# Reading a nanobody interface with ribosomal protein bS16

The starting design is a 119-residue nanobody (VHH) modelled against small ribosomal subunit protein bS16 from Sandaracinaceae.

Target sequence: MVKIRLARAGSKKRPFYHIVVTDKQNARDGRFIEQIGLYDPSKPDADARVDQDRMAYWVGVGAQVSPRVLKVSRAAAGAQAQA

Starting design: QVKLQESGGGLVQPGESLTLSCAVSVRDFSYYVLGWYRQAPGKQREMVASIYTRGRTYYLDSVKGRFTVSRDNTKNTVKLQMNSLKPEDTAIYYCNAIWIYEGEIYMYWGQGTQVTVSS

Here is the predicted structure of the unmutated complex.
């Protein structure tokens, strides 16, 4: 089962996240199929980077998008509209 | 109501060409990632070609160099030019449109058009 989720990176005191496409079987060892974004929780959510086209591709082939990724994608899209 | 309508399918000989077309009745067509998928009998549906909002394209390895996807944002259409057709290209071809916006997934499928390449 393919999922789009946040994968923790960075340090214990300053975590940040990759937005990654994973196979459920590979998630336990930190492997992923593709990185499609970045999310730094110490910055405004609108600064998150989300590749909307790649996310749409994976959704089209059956990937499940986590609620946290949808929330981050929503904030990033709003900031882009104001630029 | 949203409607995706494929056309251009048919029966052809190996080596011949077809052009599939899909009319997409959505607002904001330019925001959708568009794609062509196919399903042969007894097989799972597979992505054949995709064209992104800014025009970048992706292809299934077995069709690269033979198939070309394009979009016309003024006519709300996506096309698939299929050259050098082979019997293994025989399938029902489906048009797909996806837009992920404000935490919502807008995804629509056409009803499909049959492509048959004689053996």
């Amino acid at each position: 089962m393919v999922k789009i989720r946040l994968a923790r990176a960075g340090s214990k005191k300053r975590p940040f996240y990759h937005i990654v496409v994973t196979d459920k079987q590979n998630a336990r060892d930190g492997r992923f199929i593709e990185q499609i974004g970045l999310y730094d929780p110490s910055k405004p959510d609108a600064d998150a980077r989300v590749d909307q086209d790649r996310m749409a591709y994976w959704v089209g082939v059956g990937a499940q998008v986590s609620p946290r990724v949808l929330k981050v994608s929503r904030a990033a899209a709003g900031a882009q509209a104001q630029a | 109501q949203v409607k995706l309508q494929e056309s251009g399918g048919g029966l052809v000989q190996p080596g011949e060409s077809l052009t599939l077309s899909c009319a997409v009745s959505v607002r904001d067509f330019s925001y959708y990632v568009l794609g062509w998928y196919r399903q042969a009998p007894g097989k799972q549906r597979e992505m054949v070609a995709s064209i992104y909002t800014r025009g970048r394209t992706y292809y299934l390895d077995s069709v690269k160099g033979r198939f070309t996807v394009s979009r016309d944002n003024t006519k709300n259409t996506v096309k698939l030019q299929m050259n050098s057709l082979k019997p293994e290209d025989t399938a029902i071809y489906y048009c797909n449109a996806i837009w992920i916006y404000e935490g919502e997934i807008y995804m629509y499928w056409g009803q499909g058009t049959q492509v048959t390449v004689s053996s």

Residues are numbered sequentially along each chain, not by an antibody scheme. The nanobody sits against a helical stretch of the target, Asp53 to Gly60, using all three binding loops (CDRs) and framework residues Tyr37 and Met47. All structures and binding effects here are computed estimates that only experiments could confirm.

Each substitution is made in the nanobody, on the best design so far, which is also the basis for comparison.

## 1. Tyr52His and Ile100Leu

Tyr52 in CDR2 lies against target Asp53 and Arg54, hydrogen bonding to the latter, while Ile100 in CDR3 touches target Met55. How do histidine and leucine fare in their places?

Result: Predicted binding is weaker. No reliable pose emerges, so the new contacts are unknown and neither substitution can be singled out.

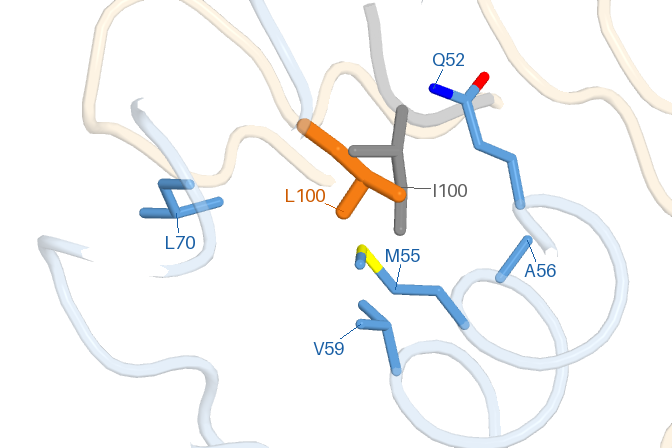
Ile100Leu near target Met55, Ala56 and Val59, with the old side chain gray, the new one orange and target residues blue. Only one of the repeated predictions is pictured each time, with dashes for its possible hydrogen bonds; the text goes by what most predictions agree on, which may be fewer bonds.

## 2. Ile100Leu

What happens if only Ile100, the contact with target Met55, becomes leucine?

Result: The design ranks lower, again with an uncertain pose. The two residues are equally large and similarly hydrophobic, so isoleucine's branch near the backbone probably matters for fit or loop shape.

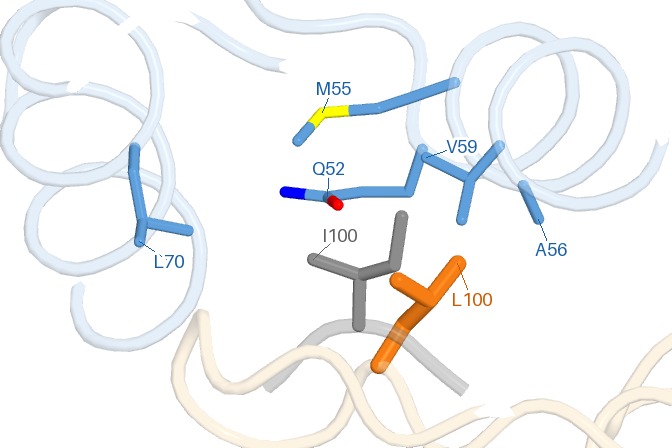
Ile100Leu beside target Met55, Ala56 and Val59.

## 3. Ile100His and Ile105Trp

Ile100 rests on target Met55, and Ile105, also in CDR3, grazes target Val59 and Val65. What is the effect of putting rings at both positions?

Result: Predicted affinity is lower, and the binder cannot be placed with confidence. Flat rings may fit this surface less well than compact aliphatic side chains, though either could be responsible.

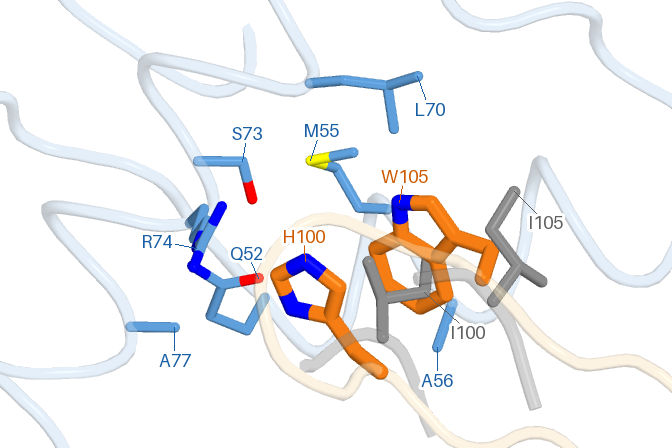
Ile100His and Ile105Trp near target Met55, Ala56 and Leu70.

## 4. Tyr52Asn and Glu102Gly

Tyr52 contacts target Asp53 and Arg54, while Glu102 in CDR3 only brushes target Arg74. How does shrinking both change the prediction?

Result: Predicted binding is stronger, and both substitutions are kept. Asn52 touches and hydrogen bonds to target Asp53, and Gly102 lightly meets target Arg74 and Ala77. In the framework, Tyr37 gains a hydrogen bond to the target's Gly60 backbone, and Met47 reaches target Val61. Smaller residues may let the nanobody settle closer, but their contributions cannot be separated.

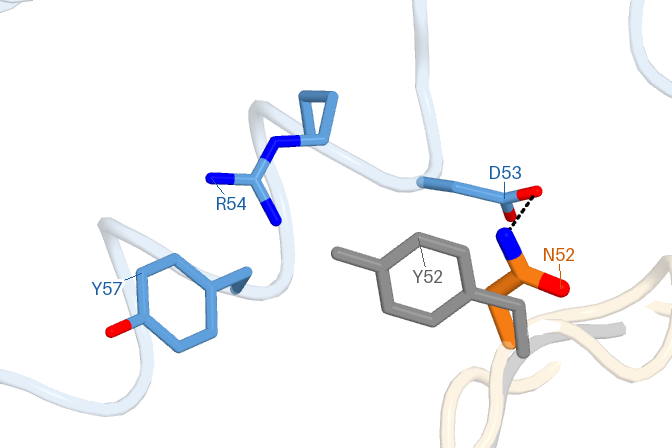
Tyr52Asn beside target Asp53, Arg54 and Tyr57.

## 5. Ile98Leu and Ile105Asp

In CDR3, Ile98 covers target Ala56 and Val59, and Ile105 now rests on target Val59, Val65 and Leu70. What follows from reshaping one and charging the other?

Result: The design ranks far lower and has no dependable pose. Burying aspartate among hydrophobic residues would be costly, although Leu98 may also contribute.

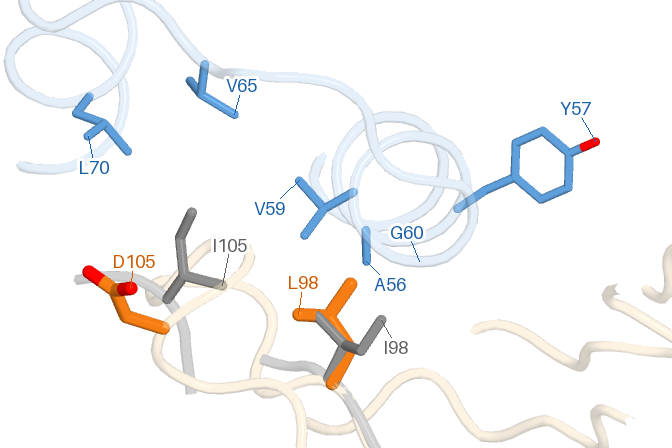
Ile98Leu and Ile105Asp, overlaid on the earlier design's pose, near target Ala56, Val59, Val65 and Leu70.

## 6. Tyr31Lys

Tyr31 in CDR1 has no consistent contact with the target. Does lysine here make a difference?

Result: Predicted affinity is much higher, making this the best design so far. Lys31 has no stable contact either. In CDR3, the backbones of Gly102 and Gly103 gain hydrogen bonds to target Ser73, while Ile100 loses target Ala56 and Ile105 loses target Val59. An indirect effect on loop position is plausible, but the contacts do not show how it arises.

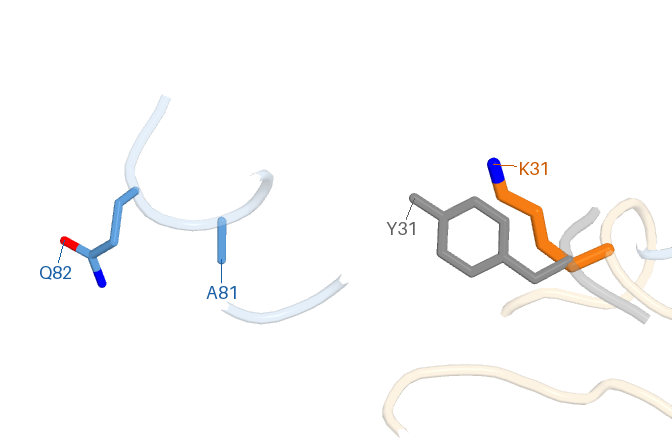
Tyr31Lys with target Ala81 and Gln82.

## 7. Thr53His and Ile105Tyr

Thr53 in CDR2 sits against target Asp53, hydrogen bonding through both backbone and side chain. Ile105 touches target Val65 and Leu70. How do larger, polar rings compare?

Result: Predicted binding is much weaker, with no trustworthy pose. Crowding at either site could explain it.

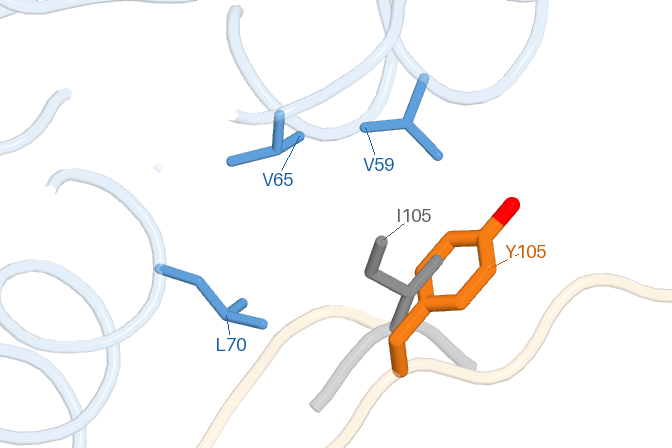
Ile105Tyr near target Val59, Val65 and Leu70.

## 8. Gly102Glu and Met107Gln

Gly102 makes a backbone hydrogen bond to target Ser73, and Met107 in CDR3 just reaches target Val59. What do glutamate and glutamine do here?

Result: This design ranks lower. Glu102 gives up the bond and only skims target Arg74, while Gln107 grazes target Val59 and Gly60. CDR3 contacts rearrange, and Thr53 loses its backbone bond to target Asp53. Glycine's flexibility may suit this loop, but Gln107 clouds the comparison.

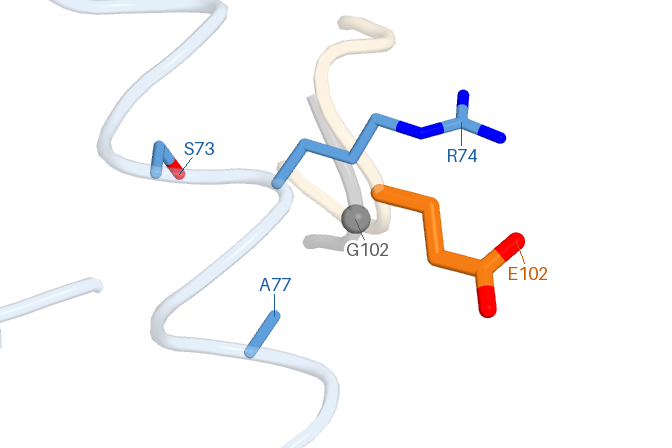
Gly102Glu near target Ser73, Arg74 and Ala77.

## 9. Val33Ile and Ile98Thr

Val33 in CDR1 touches target Asp53 and Ala56, and Ile98 touches target Ala56 and Val59. What if the first grows while the second becomes smaller and more polar?

Result: Predicted affinity is lower, and the pose moves. Ile33 meets target Gln52 and Ala56, while Thr98 retains only Ala56. The hydrogen bond to target Gly60 passes from Tyr37 to framework Arg45, and Thr53 loses its backbone bond. The original pair probably matches the helix surface more closely.

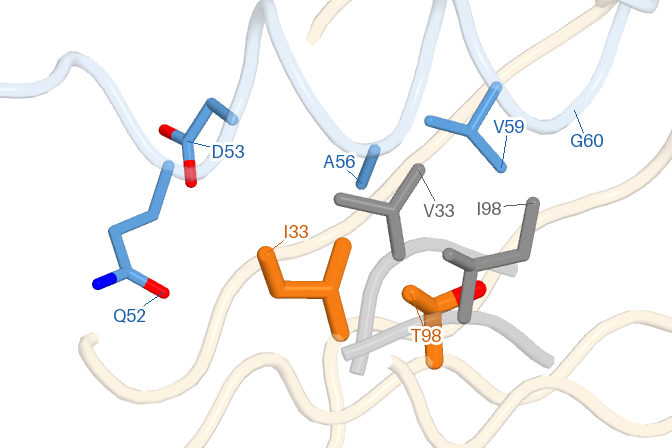
Val33Ile and Ile98Thr beside target Gln52, Asp53, Ala56 and Val59.

## 10. Thr53Ile

Thr53 both touches and hydrogen bonds to target Asp53. How does isoleucine, similarly branched but larger and nonpolar, perform?

Result: Predicted binding is far weaker. Ile53 makes no lasting contact, and the nanobody shifts, losing Tyr37's bond to target Gly60 and Met47's contact with target Val61. A bulky hydrophobic group seems poorly suited to sit beside the target's carboxylate.

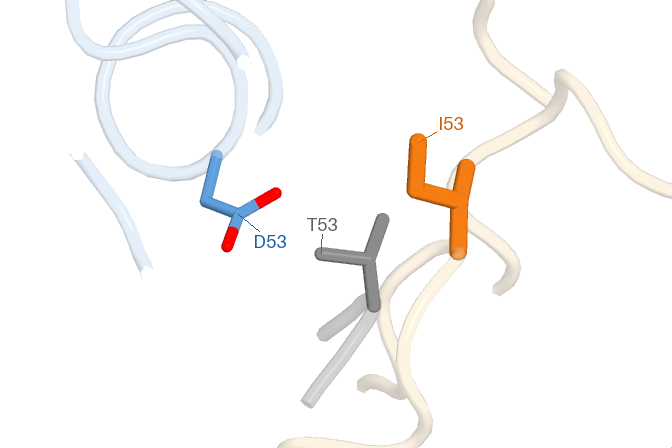
Thr53Ile with target Asp53.

## 11. Asn52Asp and Thr53Ala

Asn52 and Thr53 both lie against target Asp53, with Thr53 supplying the hydrogen bonds. What comes of adding a negative charge and removing the hydroxyl?

Result: Predicted affinity is about the same, so the best design so far stays. Asp52 touches target Asp53 despite their like charges, and Ala53 hardly reaches it. New contacts may compensate: binder Ser50, Tyr58 and Ile100 meet target Tyr57, Arg54 and Ala56, respectively. Thr53's bonds thus look dispensable in this pairing, suggesting that bulk was part of isoleucine's problem.

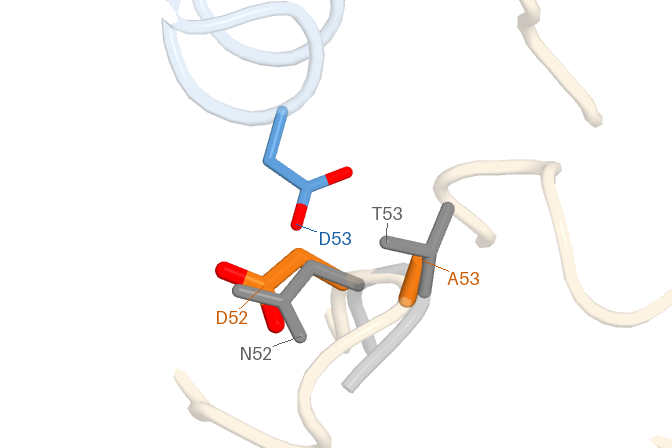
Asn52Asp and Thr53Ala with target Asp53.

## 12. Ile105Phe

Ile105 lies on target Val65 and Leu70. How does phenylalanine, also hydrophobic, compare?

Result: The design ranks much lower, and its pose is unresolved. Hydrophobicity alone appears insufficient: the site probably favors a compact side chain, consistent with the tryptophan and tyrosine designs.

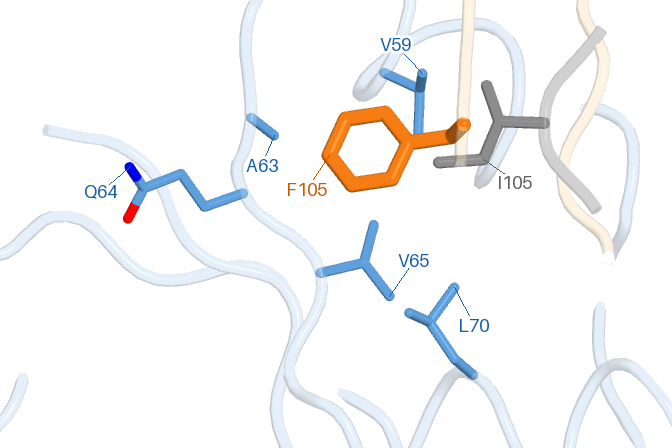
Ile105Phe near target Val59, Val65 and Leu70.

## 13. Tyr58Gly and Gly103Ala

Tyr58 in CDR2 rests on target Tyr57, and the Gly103 backbone hydrogen bonds to target Ser73. What happens when one loses its ring and the other gains a methyl group?

Result: Predicted affinity is far lower, and no clear pose is found. Lost aromatic contact, a constrained CDR3 or both could be the cause.

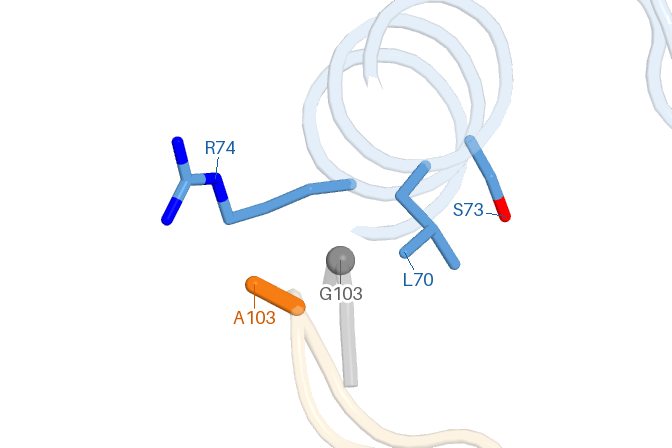
Gly103Ala near target Leu70, Ser73 and Arg74.

## 14. Tyr58Val and Ile100Tyr

Tyr58 contacts target Tyr57, while Ile100 contacts target Met55 and Val59. What if the first becomes aliphatic and the second aromatic?

Result: Predicted binding is much weaker, without a reliable placement. Valine may be too short and tyrosine too bulky, but the pair cannot distinguish these explanations.

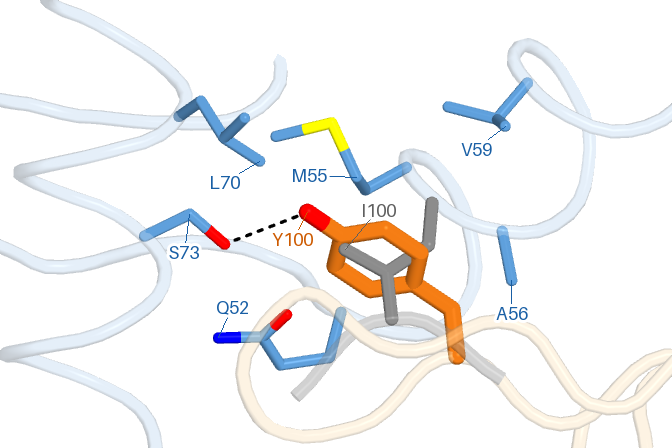
Ile100Tyr near target Met55, Ala56 and Val59.

## 15. Gly103Asn

Gly103 bonds to target Ser73 through its backbone. What does a small polar side chain do here?

Result: The design ranks far lower and cannot be confidently positioned. The loop may need glycine's backbone freedom or lack room for a side chain, which would also fit the Ala103 design.

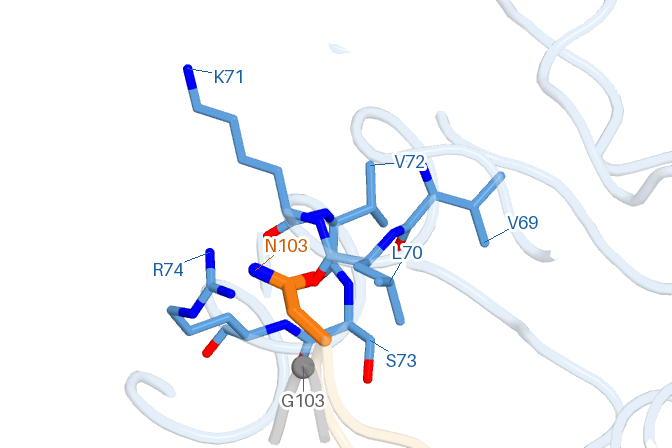
Gly103Asn, overlaid on the earlier design's pose, near target Leu70, Ser73 and Arg74.

## 16. Asn52Thr and Gly102Arg

Asn52 touches target Asp53, and Gly102 hydrogen bonds to target Ser73. How do threonine and arginine fare?

Result: Predicted affinity is much lower. Thr52 still touches target Asp53, but Arg102 merely brushes target Arg74 and Ala77. Tyr37's bond to target Gly60 disappears, as does Tyr58's contact with target Tyr57. Either substitution might disturb how the nanobody sits.

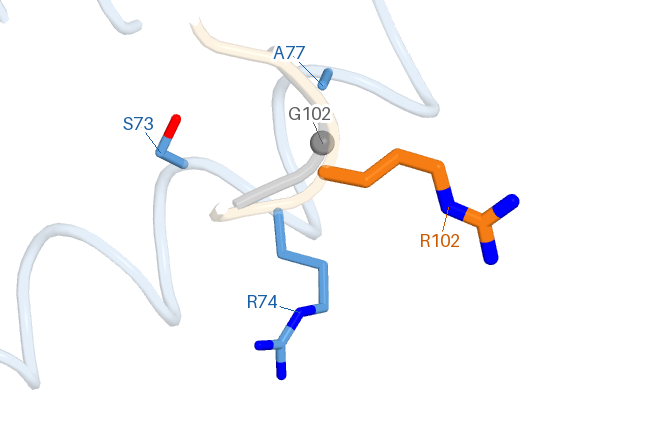
Gly102Arg near target Ser73, Arg74 and Ala77.

## 17. Asn52Thr

What happens when only Asn52, against target Asp53, becomes threonine?

Result: Predicted binding is far weaker, so this substitution could account for the previous loss by itself. Thr52 keeps the contact, but in CDR3 Tyr101 leaves target Ala77 and Gly102 loses its bond to target Ser73. Branching near the backbone may be unfavorable here, since aspartate, shaped like asparagine, was tolerated alongside Ala53. The local contacts do not settle it.

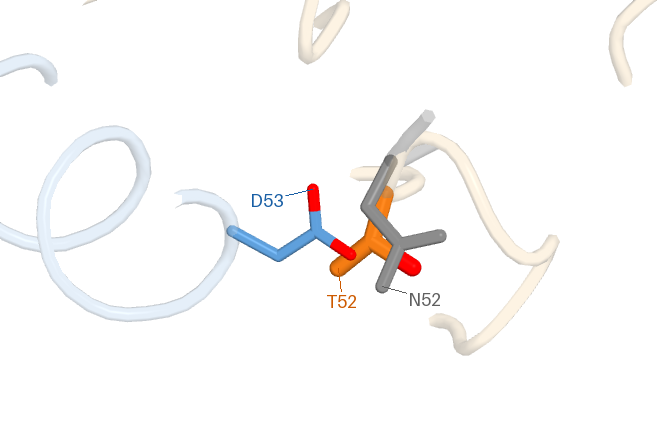
Asn52Thr with target Asp53.

## 18. Arg56Lys and Trp99Arg

Neither Arg56 in CDR2 nor Trp99 in CDR3 holds a consistent contact with the target. What is the effect of lysine and arginine in their places?

Result: The design ranks higher, and both substitutions are kept. Neither new residue makes a steady contact. Tyr58 now touches and hydrogen bonds to target Arg54, and Ile100 trades target Val59 for Ala56, while Tyr101's contact with target Ala77 and Gly102's bond to target Ser73 are lost. The benefit is probably indirect and cannot be assigned to either substitution.

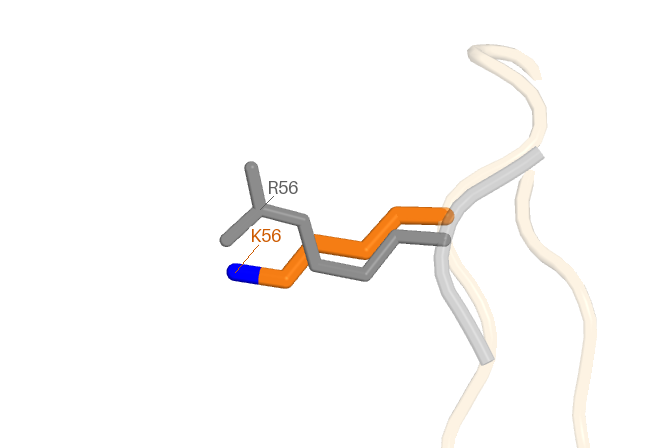
Arg56Lys, with no target residue close enough to be drawn.

## The final design

The overall best is design 18, carrying Tyr31Lys, Tyr52Asn, Arg56Lys, Trp99Arg and Glu102Gly. Its predicted affinity is far higher than the starting design's, and its interface is modelled with confidence.

Final sequence: QVKLQESGGGLVQPGESLTLSCAVSVRDFSKYVLGWYRQAPGKQREMVASINTRGKTYYLDSVKGRFTVSRDNTKNTVKLQMNSLKPEDTAIYYCNAIRIYGGEIYMYWGQGTQVTVSS

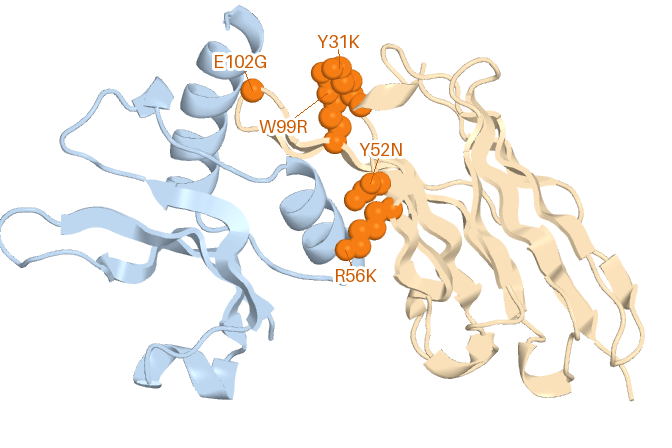
The final complex, with the target pale blue, the binder pale orange and side chains that differ from the start as orange spheres.

## What this target wants from a binder

The predictions favor compact hydrophobic side chains on the target's nonpolar surface. Binder Ile98 covers target Ala56 and Val59, Ile100 covers Met55 and Ala56, and Ile105 covers Val59, Val65 and Leu70. Leucine at 100 and phenylalanine at 105 each weaken predicted binding alone. Binder Val33 adds contact with target Asp53 and Ala56, while the framework holds the helix's far end, with Tyr37 bonding to target Gly60 and Met47 touching target Tyr57 and Val61.

Around target Asp53, the predictions favor small polar residues, namely binder Asn52 and Thr53. Beside them, the binder's Arg54 forms salt bridges with target Asp51 and Asp53, and its Tyr58 spans target Arg54 and Tyr57. Threonine at 52 and isoleucine at 53 are best avoided.

Glycine is favored at binder position 103 and, less certainly, at 102, although their bonds to target Ser73 are not among the final contacts. Finally, the best design carries basic residues at 31, 56 and 99 that make no steady contact, so positions outside the interface also deserve attention.